User: The target is adenine phosphoribosyltransferase from Acidothermus cellulolyticus. Where does this 79-residue minibinder sit on it?

Target: MPPADIGELVAAHIRDIPDYPSPGIVFKDITPLLAEPAVFAAVVDALVRDYQHGTVDKVVGIEARGFIVAAPVAYHLGAGFVPMRKKGKLPYRTLETSYALEYGTATIEVHVDAFRPGDRVLVVDDVLATGGTAAAALELIDQASAKAVGLSFLIELSALGGRSRLPASMVRSLLRV

Starting binder: SPKEEEDIRIISIATVETKGKGDKEKRRILKKAIAGIKELFKEQKYMMKLVAKMERLLKKGRFKEIEKIMQALAFFAAL

A model of the two together, with the target as the first chain:
Amino acid sequence: MPPADIGELVAAHIRDIPDYPSPGIVFKDITPLLAEPAVFAAVVDALVRDYQHGTVDKVVGIEARGFIVAAPVAYHLGAGFVPMRKKGKLPYRTLETSYALEYGTATIEVHVDAFRPGDRVLVVDDVLATGGTAAAALELIDQASAKAVGLSFLIELSALGGRSRLPASMVRSLLRV
Amino acid sequence: SPKEEEDIRIISIATVETKGKGDKEKRRILKKAIAGIKELFKEQKYMMKLVAKMERLLKKGRFKEIEKIMQALAFFAAL
């Protein structure tokens, strides 16, 4: 049984909502993908496919929708889950980025004790846009003396060129639009 | 919300109404949108690379590629 490739499966379970939140925008709603058990399982399986169990120490999810996908990936890999959130959202002591995000001065943070030196870290998020948030996540991992081993995304917005901002060999996307 | 204001501004600028327009009018609409993005992000290195790309596309008359970039920006700001 070769199923439809994972990109086709993802595309088939994304709901296009025209004119949301305003006229001229087509919002891509992933909730049908998340709600269908077999599809959600296939997506998680595809996101973990290139990583052997026990070879990733931490999986980073970026708020807020990235948490939804990153947490089950961490579970399947036998890794810990680490949230990264916008400045001011995490309690306790944090490291913060030196980058501006995609379009603003907002920063992201991670707990100072989220990583041990040398941790092998996979970054998982739902959308790769201009790459600013992903680049900021890599900066935080580097500041913590951990090692990023990959970045995986559900959807890549190719027109925004975010892949070129990141180490190309590390970027995986299930659906490129 | 400063973040919400930035999202709203991006959505407003990047929502271009080019459907059914001739090339001269499309060029005018897209030039204005690119200028708006440029002004909003003039101090952000990677956004300015995207602006430069759109300016080159505009010069070549490749309007659909600019529209695709604008749609992607608006979609991401709406997340």

Expert: Binder helix 4 covers a largely nonpolar patch including target F27, V127, L157 and L160, while helices 1 and 2 meet target Y103. The structures and binding effects are computed, so they are plausible estimates rather than measurements.

User: What does the replacement Y46→F do?

Expert: It is predicted to impair binding severely. Y46, in binder helix 3, rests against target R165. Phenylalanine removes only the hydroxyl, yet leaves no reliable pose, which that contact alone does not explain.

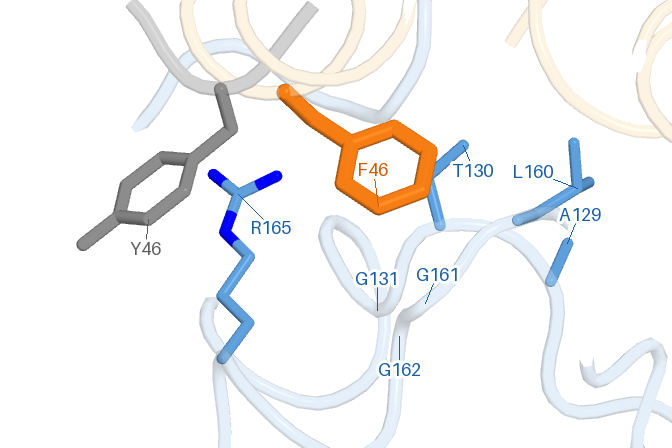
Y46→F overlaid on the earlier pose, with the old side chain gray, the new one orange, and target residues including T130 and R165 blue. Here and below, any dashes link polar atoms that lie close in one sampled model; the text follows the consensus of the predictions, so the two can differ.

User: What about Q44→M with F76→H?

Expert: This pair is predicted to impair binding. Binder loop residue Q44 touches target Y103 and hydrogen-bonds to the target G104 backbone, while binder F76 meets target E102, Y103, V127 and A129. Methionine cannot donate that bond and histidine is more polar, but the variant's placement is uncertain and either could be responsible.

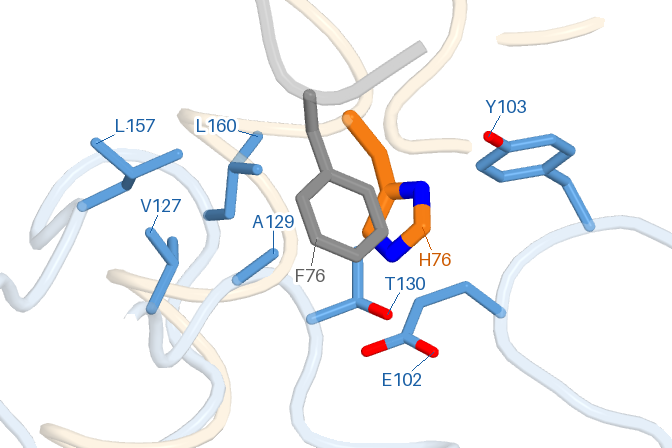
F76→H overlaid on the earlier pose near target E102, Y103, V127 and A129.

User: And I10→Y with F75→M?

Expert: Impaired binding is expected. Binder I10 contacts target Y103, and binder F75 lies against target F27, K28 and L157. Added bulk at 10 or the missing ring at 75 may spoil the fit, though no dependable pose shows how.

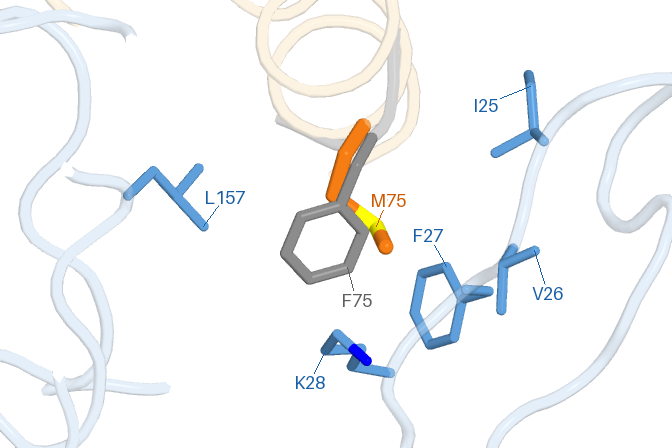
F75→M overlaid on the earlier pose near target F27, K28 and L157.

User: How does Y46→F fare alongside A72→S?

Expert: Together they are predicted to impair binding, with no clear placement. Besides altering the ring beside target R165, this step puts a hydroxyl where binder A72 meets target L157 and L160, probably poor company for a polar group.

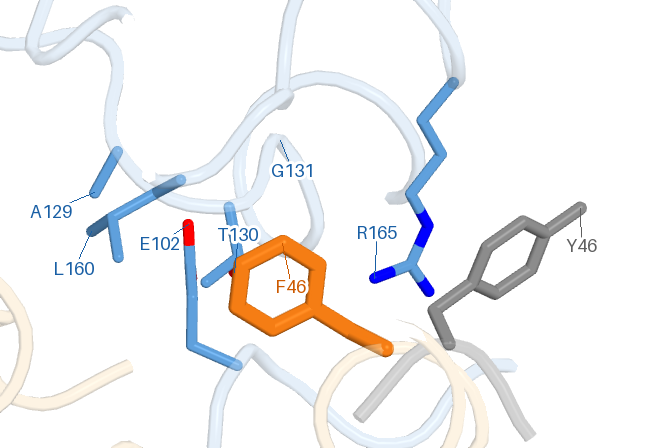
Y46→F overlaid on the earlier pose near target T130, L160 and R165.

User: What follows from F41→L and Q44→E?

Expert: The prediction is greatly impaired binding. Both original binder residues touch target Y103. Leucine gives up the aromatic ring, and glutamate lacks the amide that can donate to the target G104 backbone. Either might explain why the pose becomes uncertain.

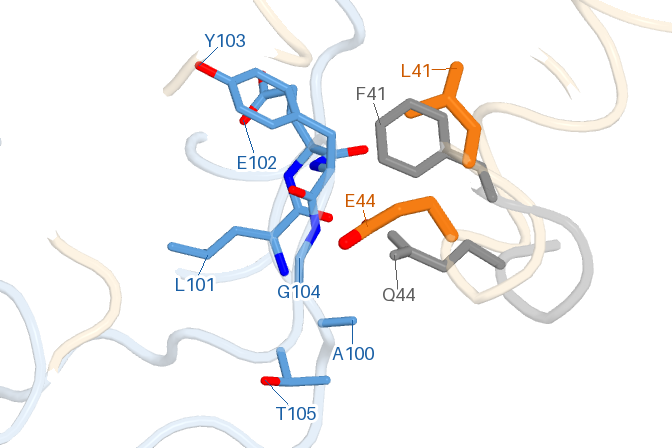
F41→L and Q44→E overlaid on the earlier pose near target Y103 and G104.

User: And F76→K alone?

Expert: It is predicted to improve binding and becomes the baseline, the best design so far. In helix 4, lysine keeps contact with target A129 but loses target E102, Y103 and V127, and binder A78 leaves target F27. Those losses do not explain the gain. Attraction to nearby target E102 is conceivable, although no salt bridge appears.

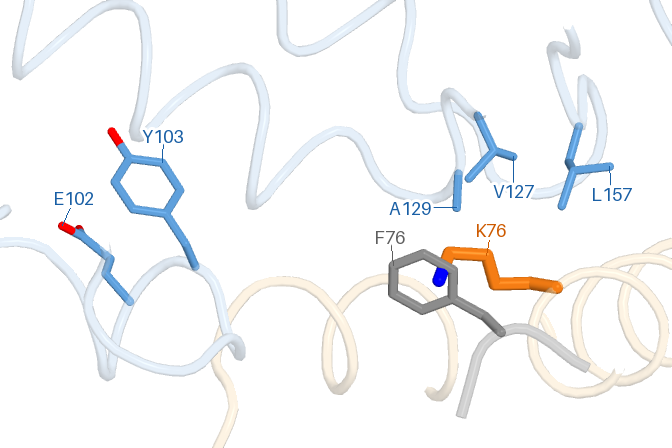
F76→K near target E102, Y103, V127 and A129.

User: What about K45→R with L79→N?

Expert: They are expected to impair binding sharply, leaving no trustworthy pose. Binder K45 has no consistent partner, whereas the terminal L79 touches target V127. A polar amide plausibly suits that valine poorly, but its effect is not isolated.

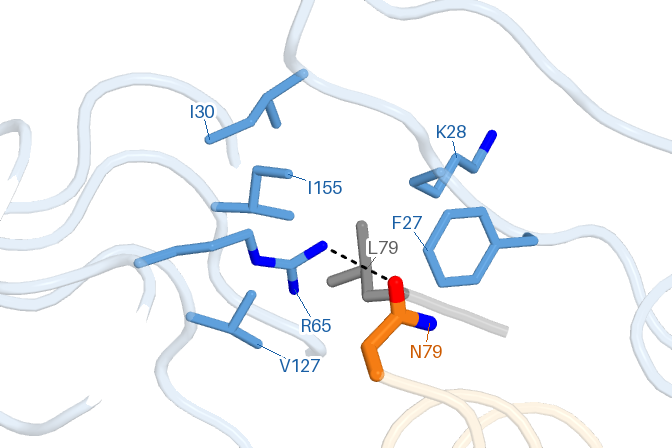
L79→N near target F27, R65 and V127.

User: How do T15→S and Y46→F do?

Expert: Binding is predicted to improve, and both join the baseline. Binder position 15 has no lasting contact before or after, while binder F46 keeps target R165 and adds target T130. Binder Q71 gains a hydrogen bond to the target V26 backbone, and binder A74 takes over from I11 against target I25. Since Y46→F fares badly in earlier steps, its effect may depend on binder K76 or S15.

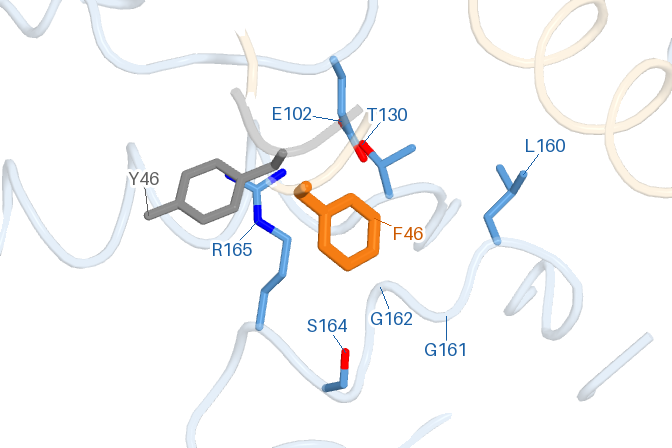
Y46→F near target T130, L160 and R165.

User: And E4→D with K68→E?

Expert: This step is predicted to impair binding heavily. Binder position 4, previously without a stable partner, grazes target K86, while position 68 goes from resting on target A159 to skimming it. The weaker packing or charge reversal may matter, but the replacements cannot be separated.

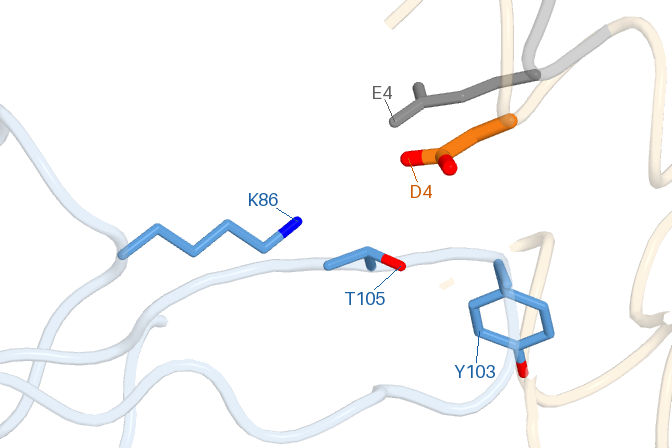
E4→D near target K86, Y103 and T105.

User: What do L57→Y and E67→L change?

Expert: They improve predicted binding and are carried forward. Neither position, in binder helices 3 and 4 respectively, consistently touches the target before or after. Binder S15 now meets target G24, so the benefit may be indirect.

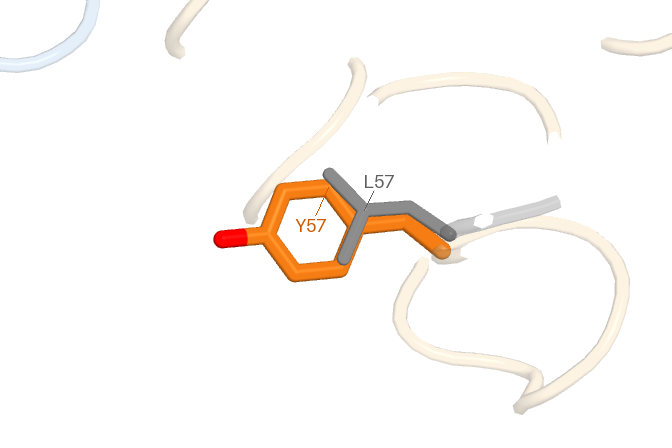
L57→Y, with no target residue close enough to draw.

User: What about L50→M with A72→S?

Expert: Strongly impaired binding is predicted, with no reliable placement. Binder L50 and A72 both touch target L160, and A72 also meets target L157. A longer chain or added hydroxyl could disturb this nonpolar cluster.

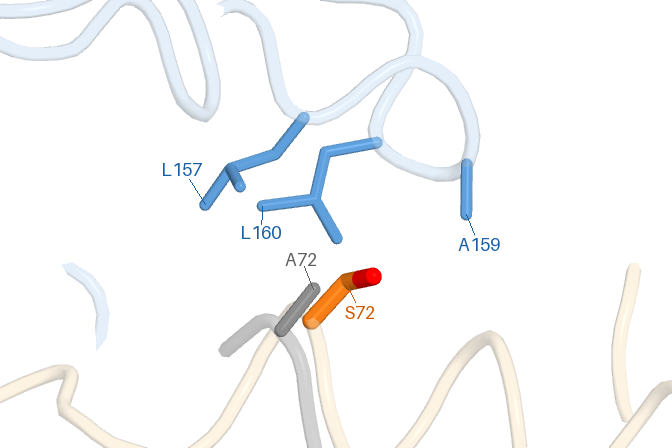
A72→S overlaid on the earlier pose near target L157, A159 and L160.

User: And E65→D?

Expert: Predicted binding is essentially unchanged, so the baseline stays. This helix 4 position keeps its charge and still lacks a regular target partner, although binder I8 picks up target I25.

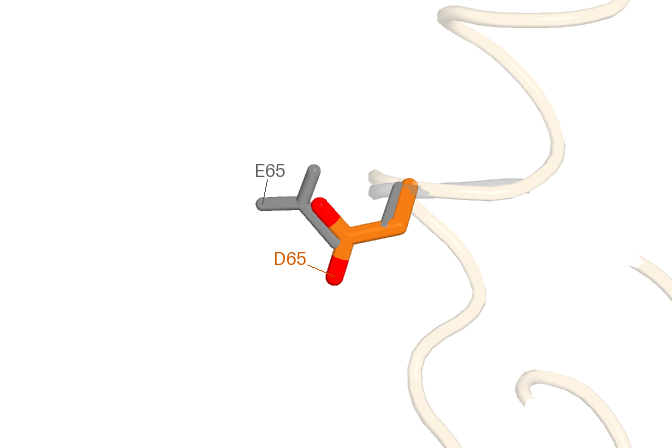
E65→D, with no target residue near enough to show.

User: How does E17→N fare?

Expert: It is predicted to impair binding markedly. Neither side chain steadily contacts the target, but the contacts of helix 1 shift. Binder S12 loses its hydrogen bond to the target P23 backbone, binder V16 leaves that proline, and binder S15 moves from target G24 to I25. Binder I10 and I11 gain target Y103 and P21 respectively, apparently without compensating.

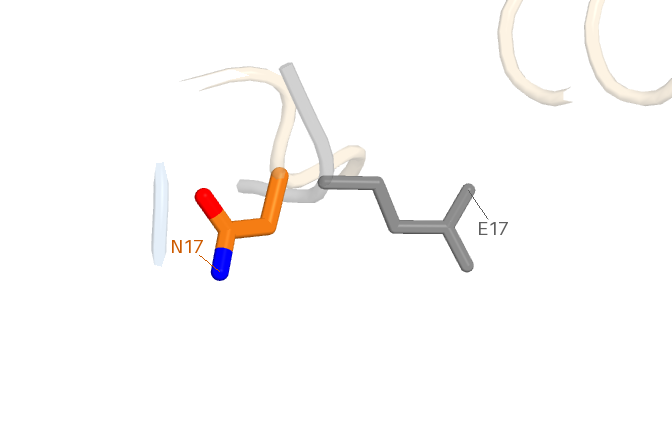
E17→N, with no target residue within drawing range.

User: What happens with K68→P?

Expert: This replacement greatly impairs predicted binding. Binder K68 rests against target A159, and with proline there the binder has no convincing placement. Proline lacks the backbone hydrogen bond donor that a helix relies on, so it may distort helix 4, which carries much of the interface.

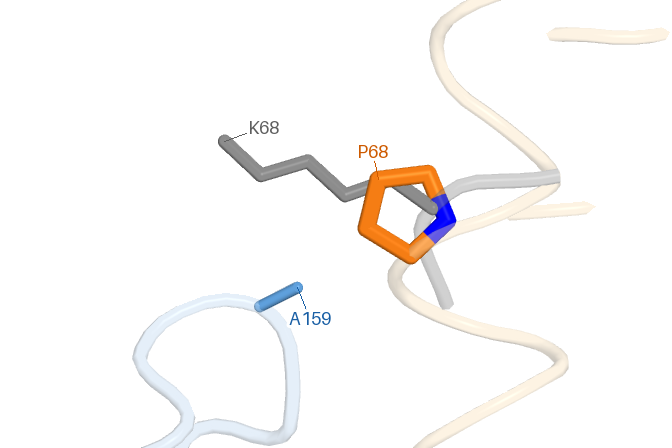
K68→P overlaid on the earlier pose beside target A159.

User: What about E4→K with D7→L?

Expert: The pair is predicted to improve binding and enters the baseline. Both helix 1 positions still touch target Y103, which gains a hydrogen bond with the binder L73 backbone. Leucine may suit the ring better than aspartate, whereas binder K4 sits near the like charge of target K86. Neither replacement can take sole credit.

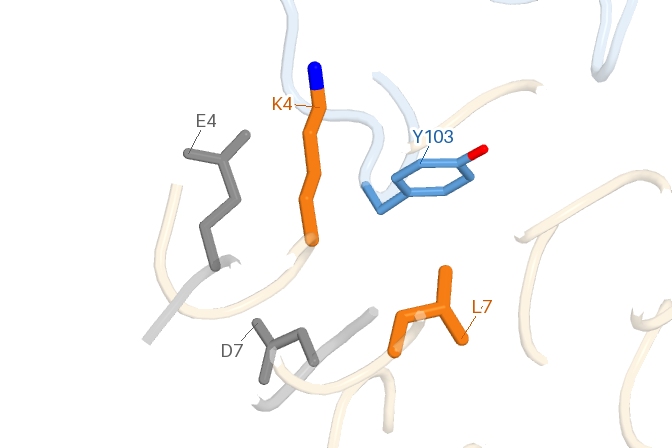
E4→K and D7→L beside target Y103.

User: And Q71→F with F75→A?

Expert: These are expected to impair binding substantially. Binder Q71 hydrogen-bonds to the backbone of target G24 and V26, but phenylalanine merely brushes G24. Binder F75 covers target F27, K28, V127 and L157, while alanine scarcely reaches target V26. Both losses probably contribute.

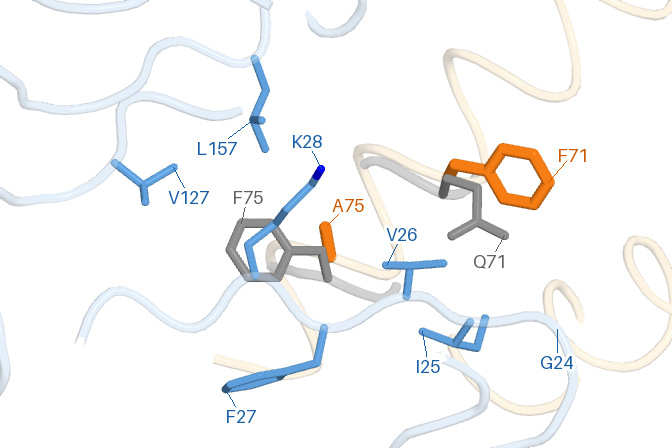
Q71→F and F75→A near target G24, V26, F27 and L157.

User: Which design is best overall?

Expert: The one carrying E4→K, D7→L, T15→S, Y46→F, L57→Y, E67→L and F76→K, which are predicted to improve binding greatly over the start, with a confidently modelled interface.

Final binder: SPKKEELIRIISIASVETKGKGDKEKRRILKKAIAGIKELFKEQKFMMKLVAKMERYLKKGRFKEILKIMQALAFKAAL

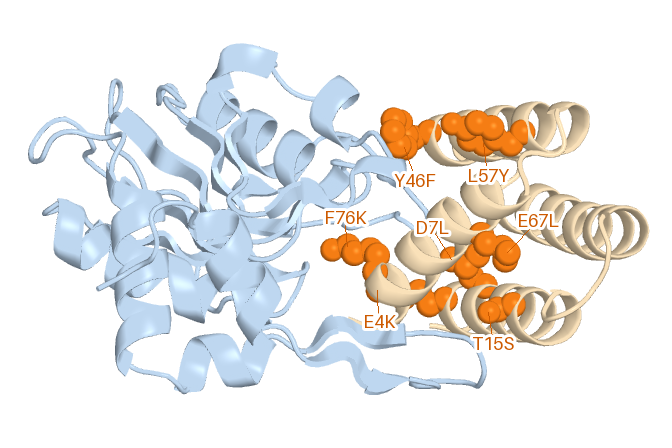
The final complex, with the target pale blue, the binder pale orange and the replaced side chains as orange spheres.

User: What does this target want from a binder?

Expert: The predictions favor a mostly nonpolar helix 4 face, with aromatic F75 and aliphatic L79 against target F27 and V127, and small A72 beside target L157 and L160. Binder Q71 supplies an amide for the target backbone, and lysine is preferred to phenylalanine at 76. Binder L7, F41 and K76 surround target Y103, while binder F46 and L50 cover target L160, with F46 favored only alongside other replacements. Binder S12 and S15 offer small polar groups to the backbone of target P23 and G24.

The predictions disfavor binder P68 and N17. On evidence from paired replacements, they also discourage polar residues at binder 72 and 79, acidic ones at 44 and 68, and removing the rings at 41 and 75.